Q: The target is a Fido domain-containing protein from Gammaproteobacteria, with this sequence: MTIHFISAEEIVRFHDRLLQVTPGITGMPDPGRAEALMYRVLNKYEYEGVNDIWLLAAMHLLAIARGHIFNDGNKRTALFITLLFLKRNGIDVAANPAFVEMTVNAAAGRLTLEEIAAQLRA

The starting design is a 67-residue minibinder: MKKLVKKYAKYFKMHIAFTGKEYSKEELKEIRKRFVSLVFEVFPSPETKKITLEELIELVDKEMEKQ

This is the structural model for those sequences.
């Protein structure tokens, strides 16, 4: 099964669109950070043999929410990019208001990858 | 179609929750139009192919007014 990852370009484009929806502080302090974080996710798949789609989704969420790619909008970008990743791989997760709190907790370092994956799967 | 409209309404509520801000009714309607437009473009599905963006915005607006 081929897993379809999200590119750094897609993350940046989606984030910029979100700021057009509800303005925030613009800017990307380190332009290469999105690419580096997505390579890290790919390397988990390639080198550590992580091929569980739910764990990979959790890795996207955590990387974007904690990675400080943007000055603003990291959490909402993280959640919606994670949902896009799942959809691109054939999984259409139902909208769940609990995902807001999950994303906040993940950004604060309060959740493990397994805990995030379990909440996405529920 | 009813499930699609409810899904969009829930996604919109989630988006607003992240901002931590209060918006007027008029502001929410404009934000919702922009948000629905973005999600419609990025998250296509068989159901979104059966409806125009304008129709979906209207249905989501009605759904939000019921809540």
């Amino acid at each position: 099964m081929t897993i379809h990852f999200i590119s750094a370009e897609e993350i940046v484009r989606f984030h910029d669109r979100l700021l057009q929806v509800t303005p925030g502080i613009t800017g990307m302090p380190d332009p290469g950070r999105a690419e580096a974080l997505m390579y890290r996710v790919l390397n988990k798949y390639e080198y550590e043999g992580v091929n569980d789609i739910w764990l990979l989704a959790a890795m996207h969420l955590l990387a974007i929410a904690r990675g400080h790619i943007f000055n603003d909008g990291n959490k909402r970008t993280a959640l919606f990019i994670t949902l896009l990743f799942l959809k691109r791989n054939g999984i259409d997760v139902a909208a769940n208001p609990a995902f807001v709190e999950m994303t906040v907790n993940a950004a604060a370092g309060r959740l493990t990858l397994e805990e995030i994956a379990a909440q996405l799967r529920a | 179609m009813k499930k699609l409209v409810k899904k969009y309404a829930k996604y919109f509520k989630m988006h607003i929750a992240f901002t931590g801000k209060e918006y007027s009714k008029e502001e929410l309607k404009e934000i919702r139009k922009r948000f629905v437009s973005l999600v419609f473009e990025v998250f296509p599905s068989p159901e979104t192919k059966k409806i125009t963006l304008e129709e979906l915005i209207e249905l989501v607006d009605k759904e939000m007014e019921k809540q």

Where do they meet?

A: The site is mostly helical. It has a hydrophobic surface that includes the target's F14, L18, V21, L79, F80, L83, L84 and V100, along with the charged R17, K75, R76, K87 and D92. The binder covers it with its first two helices and the loop that follows. All structures and binding effects here are a model's predictions, not measurements.

Q: Taking the start as the parent, what does F18L do?

A: F18, in binder helix 1, lies against the target's K75, R76, L79, V100 and T103. The mutant is predicted to bind much more tightly and becomes the parent. Leucine touches the same residues, while the binder's H15 gains contact with target F80 and its T19 with target R76. A smaller hydrophobic side chain may let the helix settle better.

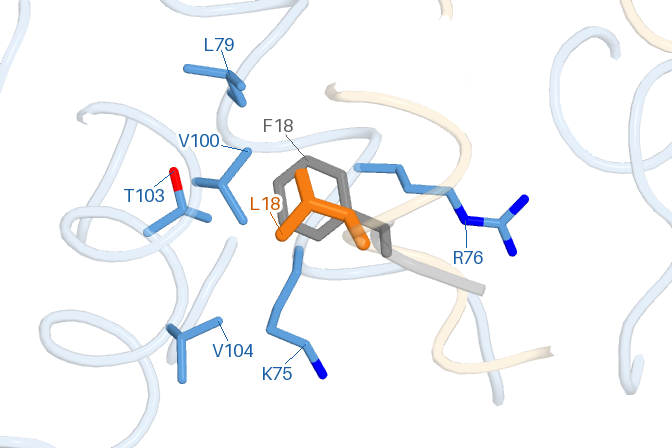
F18L with target K75, R76, L79, V100, T103 and V104, showing the old side chain in gray, the new one in orange and target residues in blue. These views use one predicted model apiece and draw its polar contacts as dashes; the text counts only contacts that most of the models share.

Q: What about R34M?

A: R34, in binder helix 2, rests on target V21. Predicted affinity is about the same, so the parent stays. Methionine also reaches V21, suggesting that its flexible chain can stand in for arginine's hydrocarbon stem.

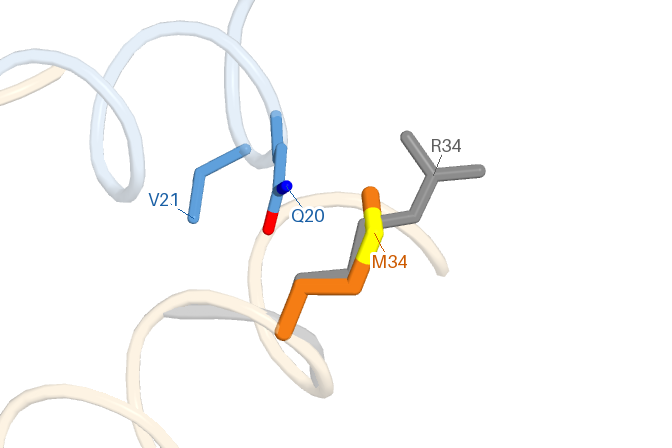
R34M beside target Q20 and V21.

Q: And reversing a charge with E41K?

A: E41, in binder helix 2, forms a salt bridge with target R17. The replacement is predicted to be harmless, but is not kept. Lysine puts a like charge near R17, so the original bridge probably contributes little, as is common when water can surround the charges.

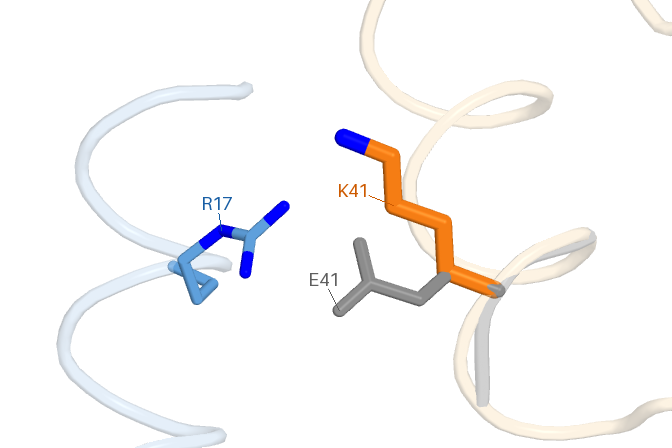
E41K beside target R17.

Q: What happens with L38A?

A: L38, in binder helix 2, sits among the target's F14, R17, L18 and V21. Predicted affinity decreases sharply. Alanine reaches only R17, and the binder's F35 also loses target V21. The short side chain likely leaves a hydrophobic patch unfilled.

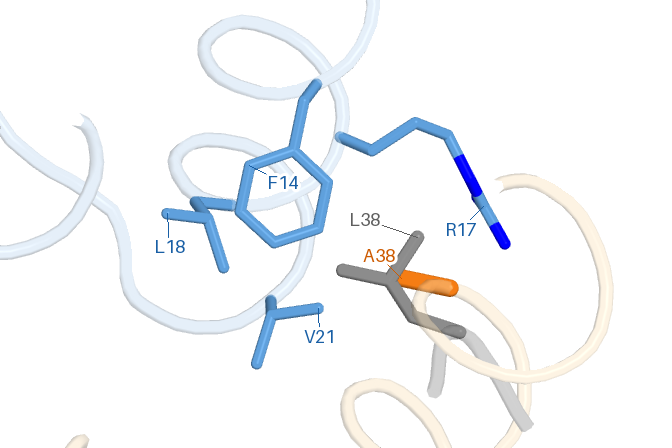
L38A with target F14, R17, L18 and V21.

Q: How does K7R fare?

A: K7, in binder helix 1, makes a salt bridge with target D92 and a hydrogen bond to the backbone of target V93. The mutant is predicted to bind about as tightly as the parent, which stays. Arginine keeps the bridge without the hydrogen bond, so the positive charge may be what counts.

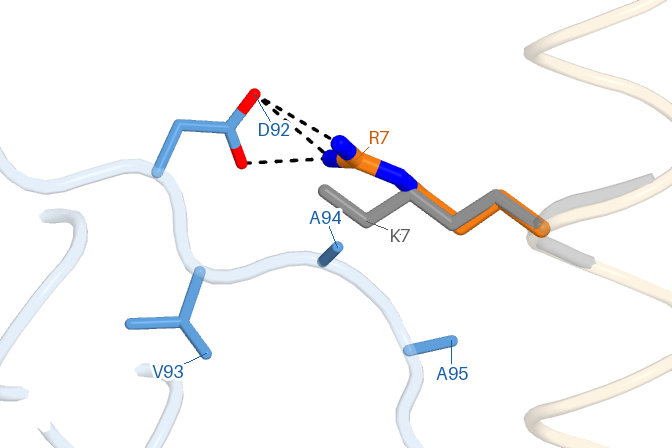
K7R near target D92, V93, A94 and A95.

Q: What does H15L do?

A: H15, in binder helix 1, touches the target's V21 and F80 and hydrogen-bonds to its T22. Predicted affinity hardly moves, and histidine stays. Leucine contacts the target's T22, R76 and F80, and this nonpolar packing may make up for the missing hydrogen bond.

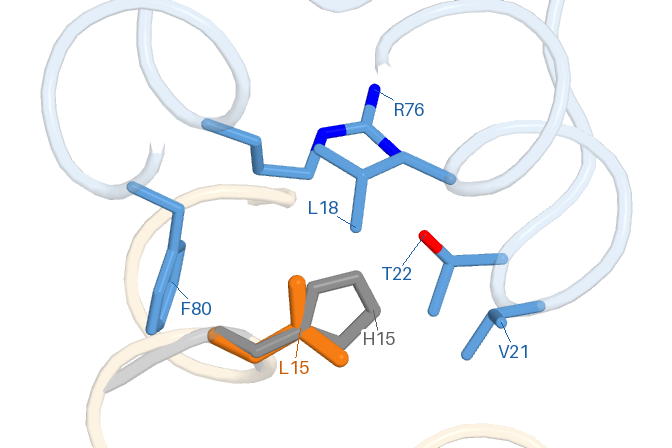
H15L among target L18, V21, T22, R76 and F80.

Q: And Y11M?

A: Y11, in binder helix 1, lies against the target's F80, L83 and A95. This replacement is predicted to be harmless, with no gain to carry forward. Methionine retains only F80, while the binder's M14 picks up target L79. Another hydrophobic side chain appears sufficient here.

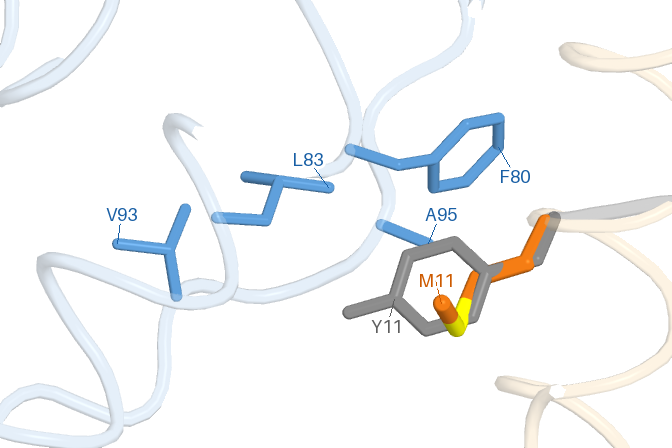
Y11M with target F80, L83, V93 and A95.

Q: What about F43E?

A: F43, in the loop after binder helix 2, contacts the target's L83, L84 and K87. The mutant is predicted to bind more weakly. Glutamate forms a salt bridge with K87 but sits near the like charge of target D92, and the backbone hydrogen bond from binder P44 to K87 disappears. The new bridge probably cannot repay the lost hydrophobic contact.

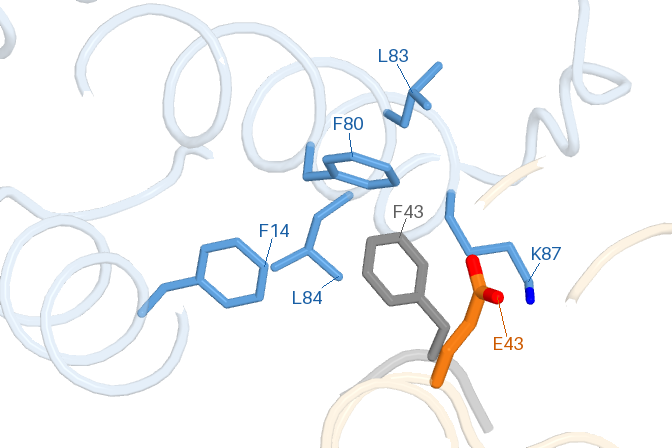
F43E with target F14, F80, L83, L84 and K87.

Q: How does R34F compare with the parent?

A: The parent's R34 leans on target V21. With phenylalanine there, predicted affinity decreases. The ring still touches V21, but the binder's H15 and L38 no longer do. A rigid ring may fit this spot less well than a flexible chain.

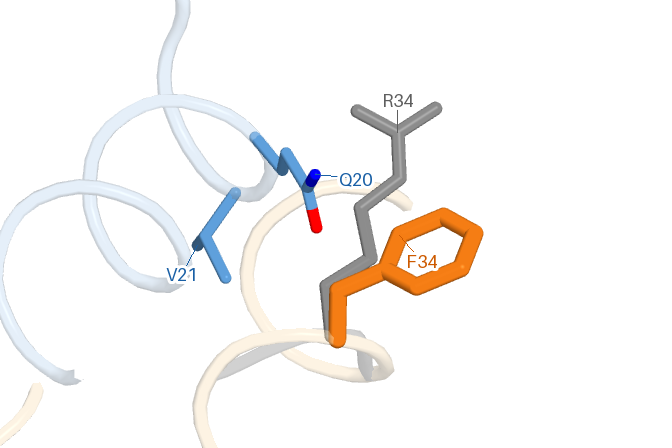
R34F beside target Q20 and V21.

Q: What does S45N change?

A: S45, in the binder loop after helix 2, only grazes target K87. Predicted affinity is essentially unchanged, and the parent stays. Asparagine just brushes the target's K87 and D92, so the position seems too peripheral to matter much.

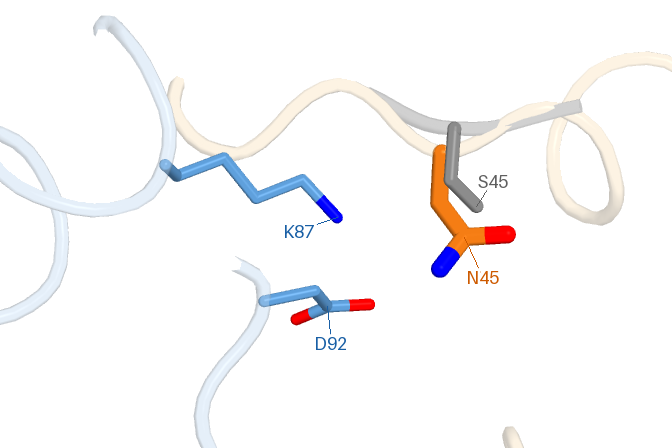
S45N near target K87 and D92.

Q: And F35I?

A: F35, in binder helix 2, spans the target's V21 and F80. The replacement is predicted to be harmful. Isoleucine keeps V21 but loses F80, and the binder's Y11 and L38 lose target L83 and L18, respectively. The position seems to need the ring's reach as well as its hydrophobicity.

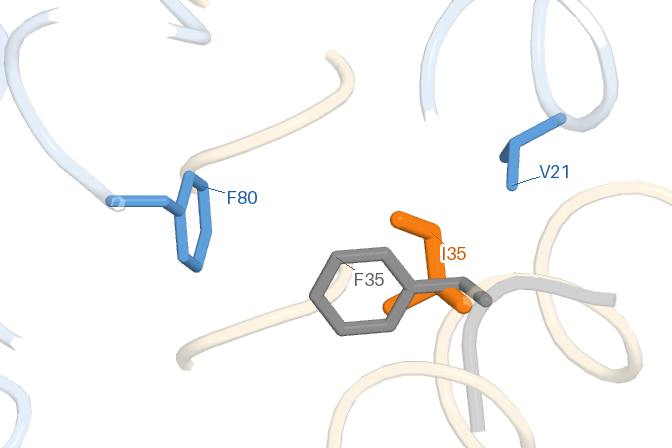
F35I with target V21 and F80.

Q: What happens with R34H?

A: This again replaces the binder arginine that rests on target V21. The mutant is less likely to bind, by the model. Histidine keeps that contact, but the binder's H15 loses V21, as it does with phenylalanine and not with methionine. Rings at position 34 may disturb the neighboring packing.

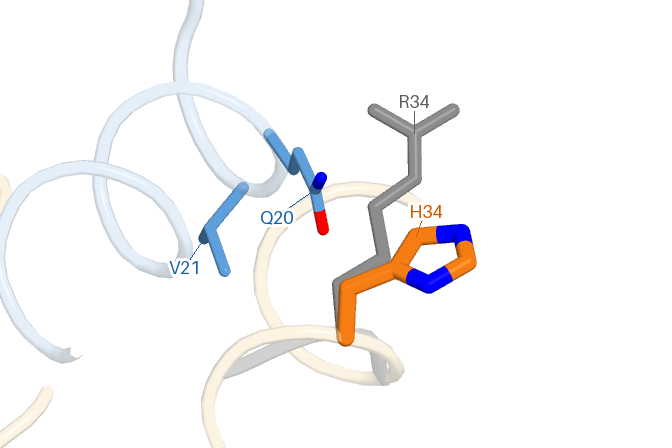
R34H beside target Q20 and V21.

Q: What about K10G?

A: K10, in binder helix 1, lies against target A95. Predicted affinity increases, and F18L+K10G becomes the parent. Glycine makes almost no contact with A95, but the binder's M14 now reaches the target's L79 and F80. Removing the lysine may let the helix sit closer, though that is uncertain, and glycine usually costs a helix some stability.

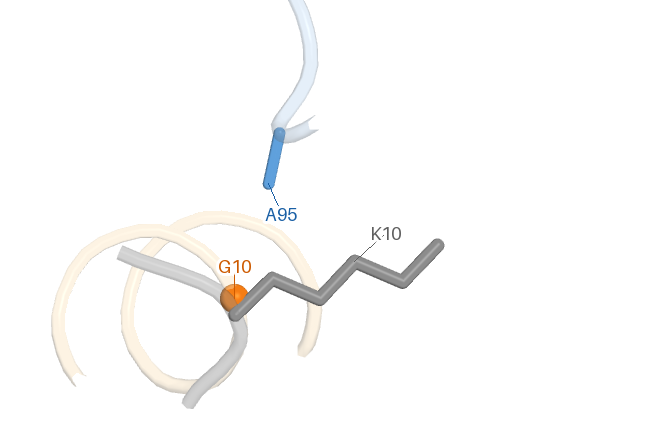
K10G beside target A95.

Q: On that parent, what does R34E do?

A: Here the binder's R34 touches target V21 and also hydrogen-bonds to the target backbone at Q20 and V21. The mutant is predicted to bind more weakly. Glutamate still contacts V21, but the hydrogen bonds are gone, and the binder's H15 and F35 lose V21. As with the rings, disturbed packing around V21 may be the cause, and glutamate cannot donate to backbone carbonyls.

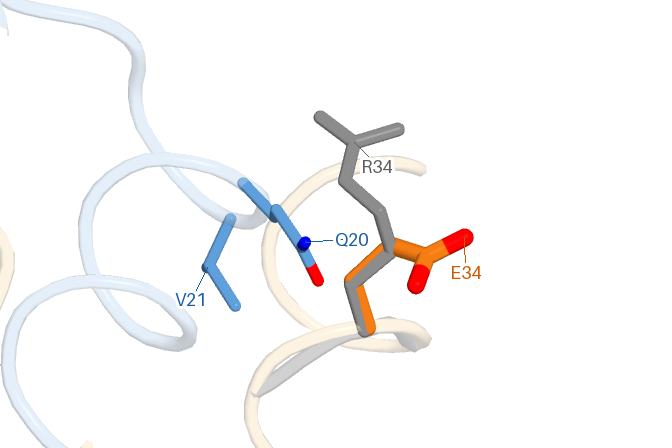
R34E beside target Q20 and V21.

Q: How does Y11K fare?

A: The parent's Y11 contacts the target's F80, L83 and A95 and hydrogen-bonds to the backbone of its V93. Predicted affinity decreases. Lysine retains only F80. Methionine does the same without penalty in the earlier parent, so the likely problem is a charge on a hydrophobic surface.

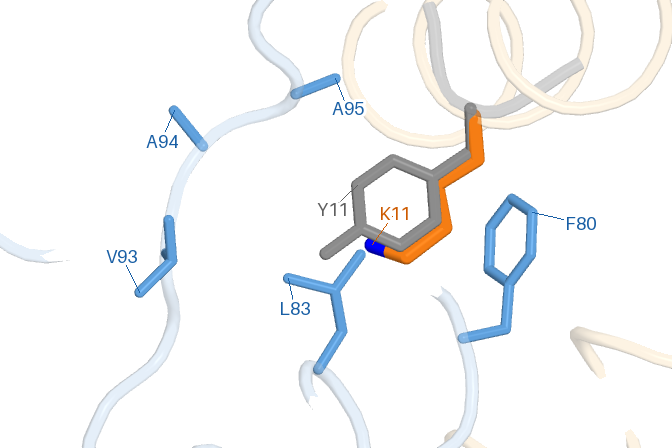
Y11K with target F80, L83, V93, A94 and A95.

Q: And H15F?

A: The binder's H15 now touches the target's V21, R76 and F80 and hydrogen-bonds to its T22. The replacement is predicted to be harmless, and the parent stays. Phenylalanine contacts all of these and target L18, but makes no hydrogen bond, and the binder's M14, T19 and K21 lose contacts. The gains and losses may cancel.

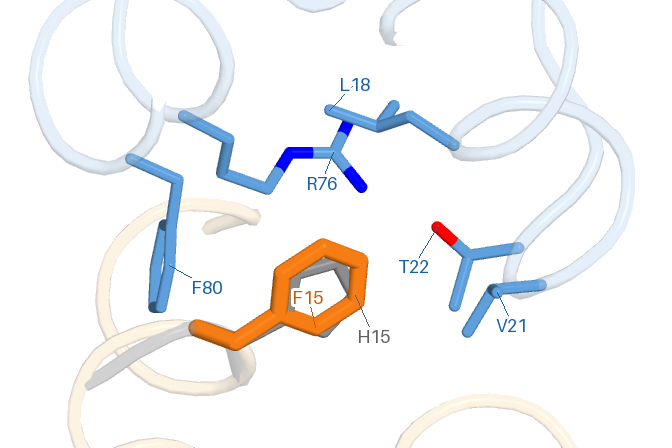
H15F among target L18, V21, T22, R76 and F80.

Q: What does K7E do?

A: The parent's K7 pairs with target D92 while lying near the like charge of target K87. The mutant is predicted to bind more weakly. Glutamate touches target A94 and hydrogen-bonds to the backbone of target A95, but the salt bridge is lost. Since arginine is tolerated, a positive partner for D92 seems to matter.

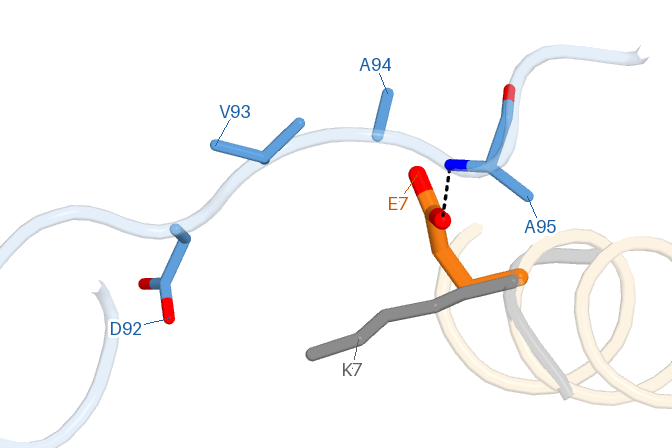
K7E near target D92, V93, A94 and A95.

Q: Which design ranks highest overall?

A: F18L+K10G, which is predicted to bind much more tightly than the start, with a confidently modelled interface. Its sequence is: MKKLVKKYAGYFKMHIALTGKEYSKEELKEIRKRFVSLVFEVFPSPETKKITLEELIELVDKEMEKQ

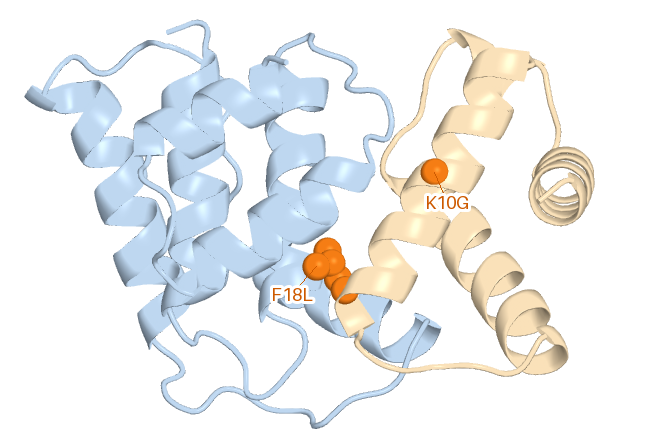
The whole final complex, with the target in pale blue, the binder in pale orange and the replacements F18L+K10G as orange spheres.

Q: So what does this target want from a binder?

A: The predictions favor hydrophobic side chains of the right size. At binder position 18, leucine suits the surface around target L79 and V100 much better than phenylalanine. The binder's L38 covers the patch at target F14, L18 and V21, its F35 reaches target F80, and its F43 covers target L83 and L84. Binder position 11 takes tyrosine or methionine, and position 10 does better with glycine than lysine.

Around that core, the model prefers a positive charge at binder position 7, facing target D92, and a long, flexible arginine or methionine at 34. Binder positions 15, 41 and 45 tolerate the replacements tried. The predictions disfavor shrinking the binder's L38 or F35, lysine at 11, glutamate at 7 or 43, and a ring or glutamate at 34.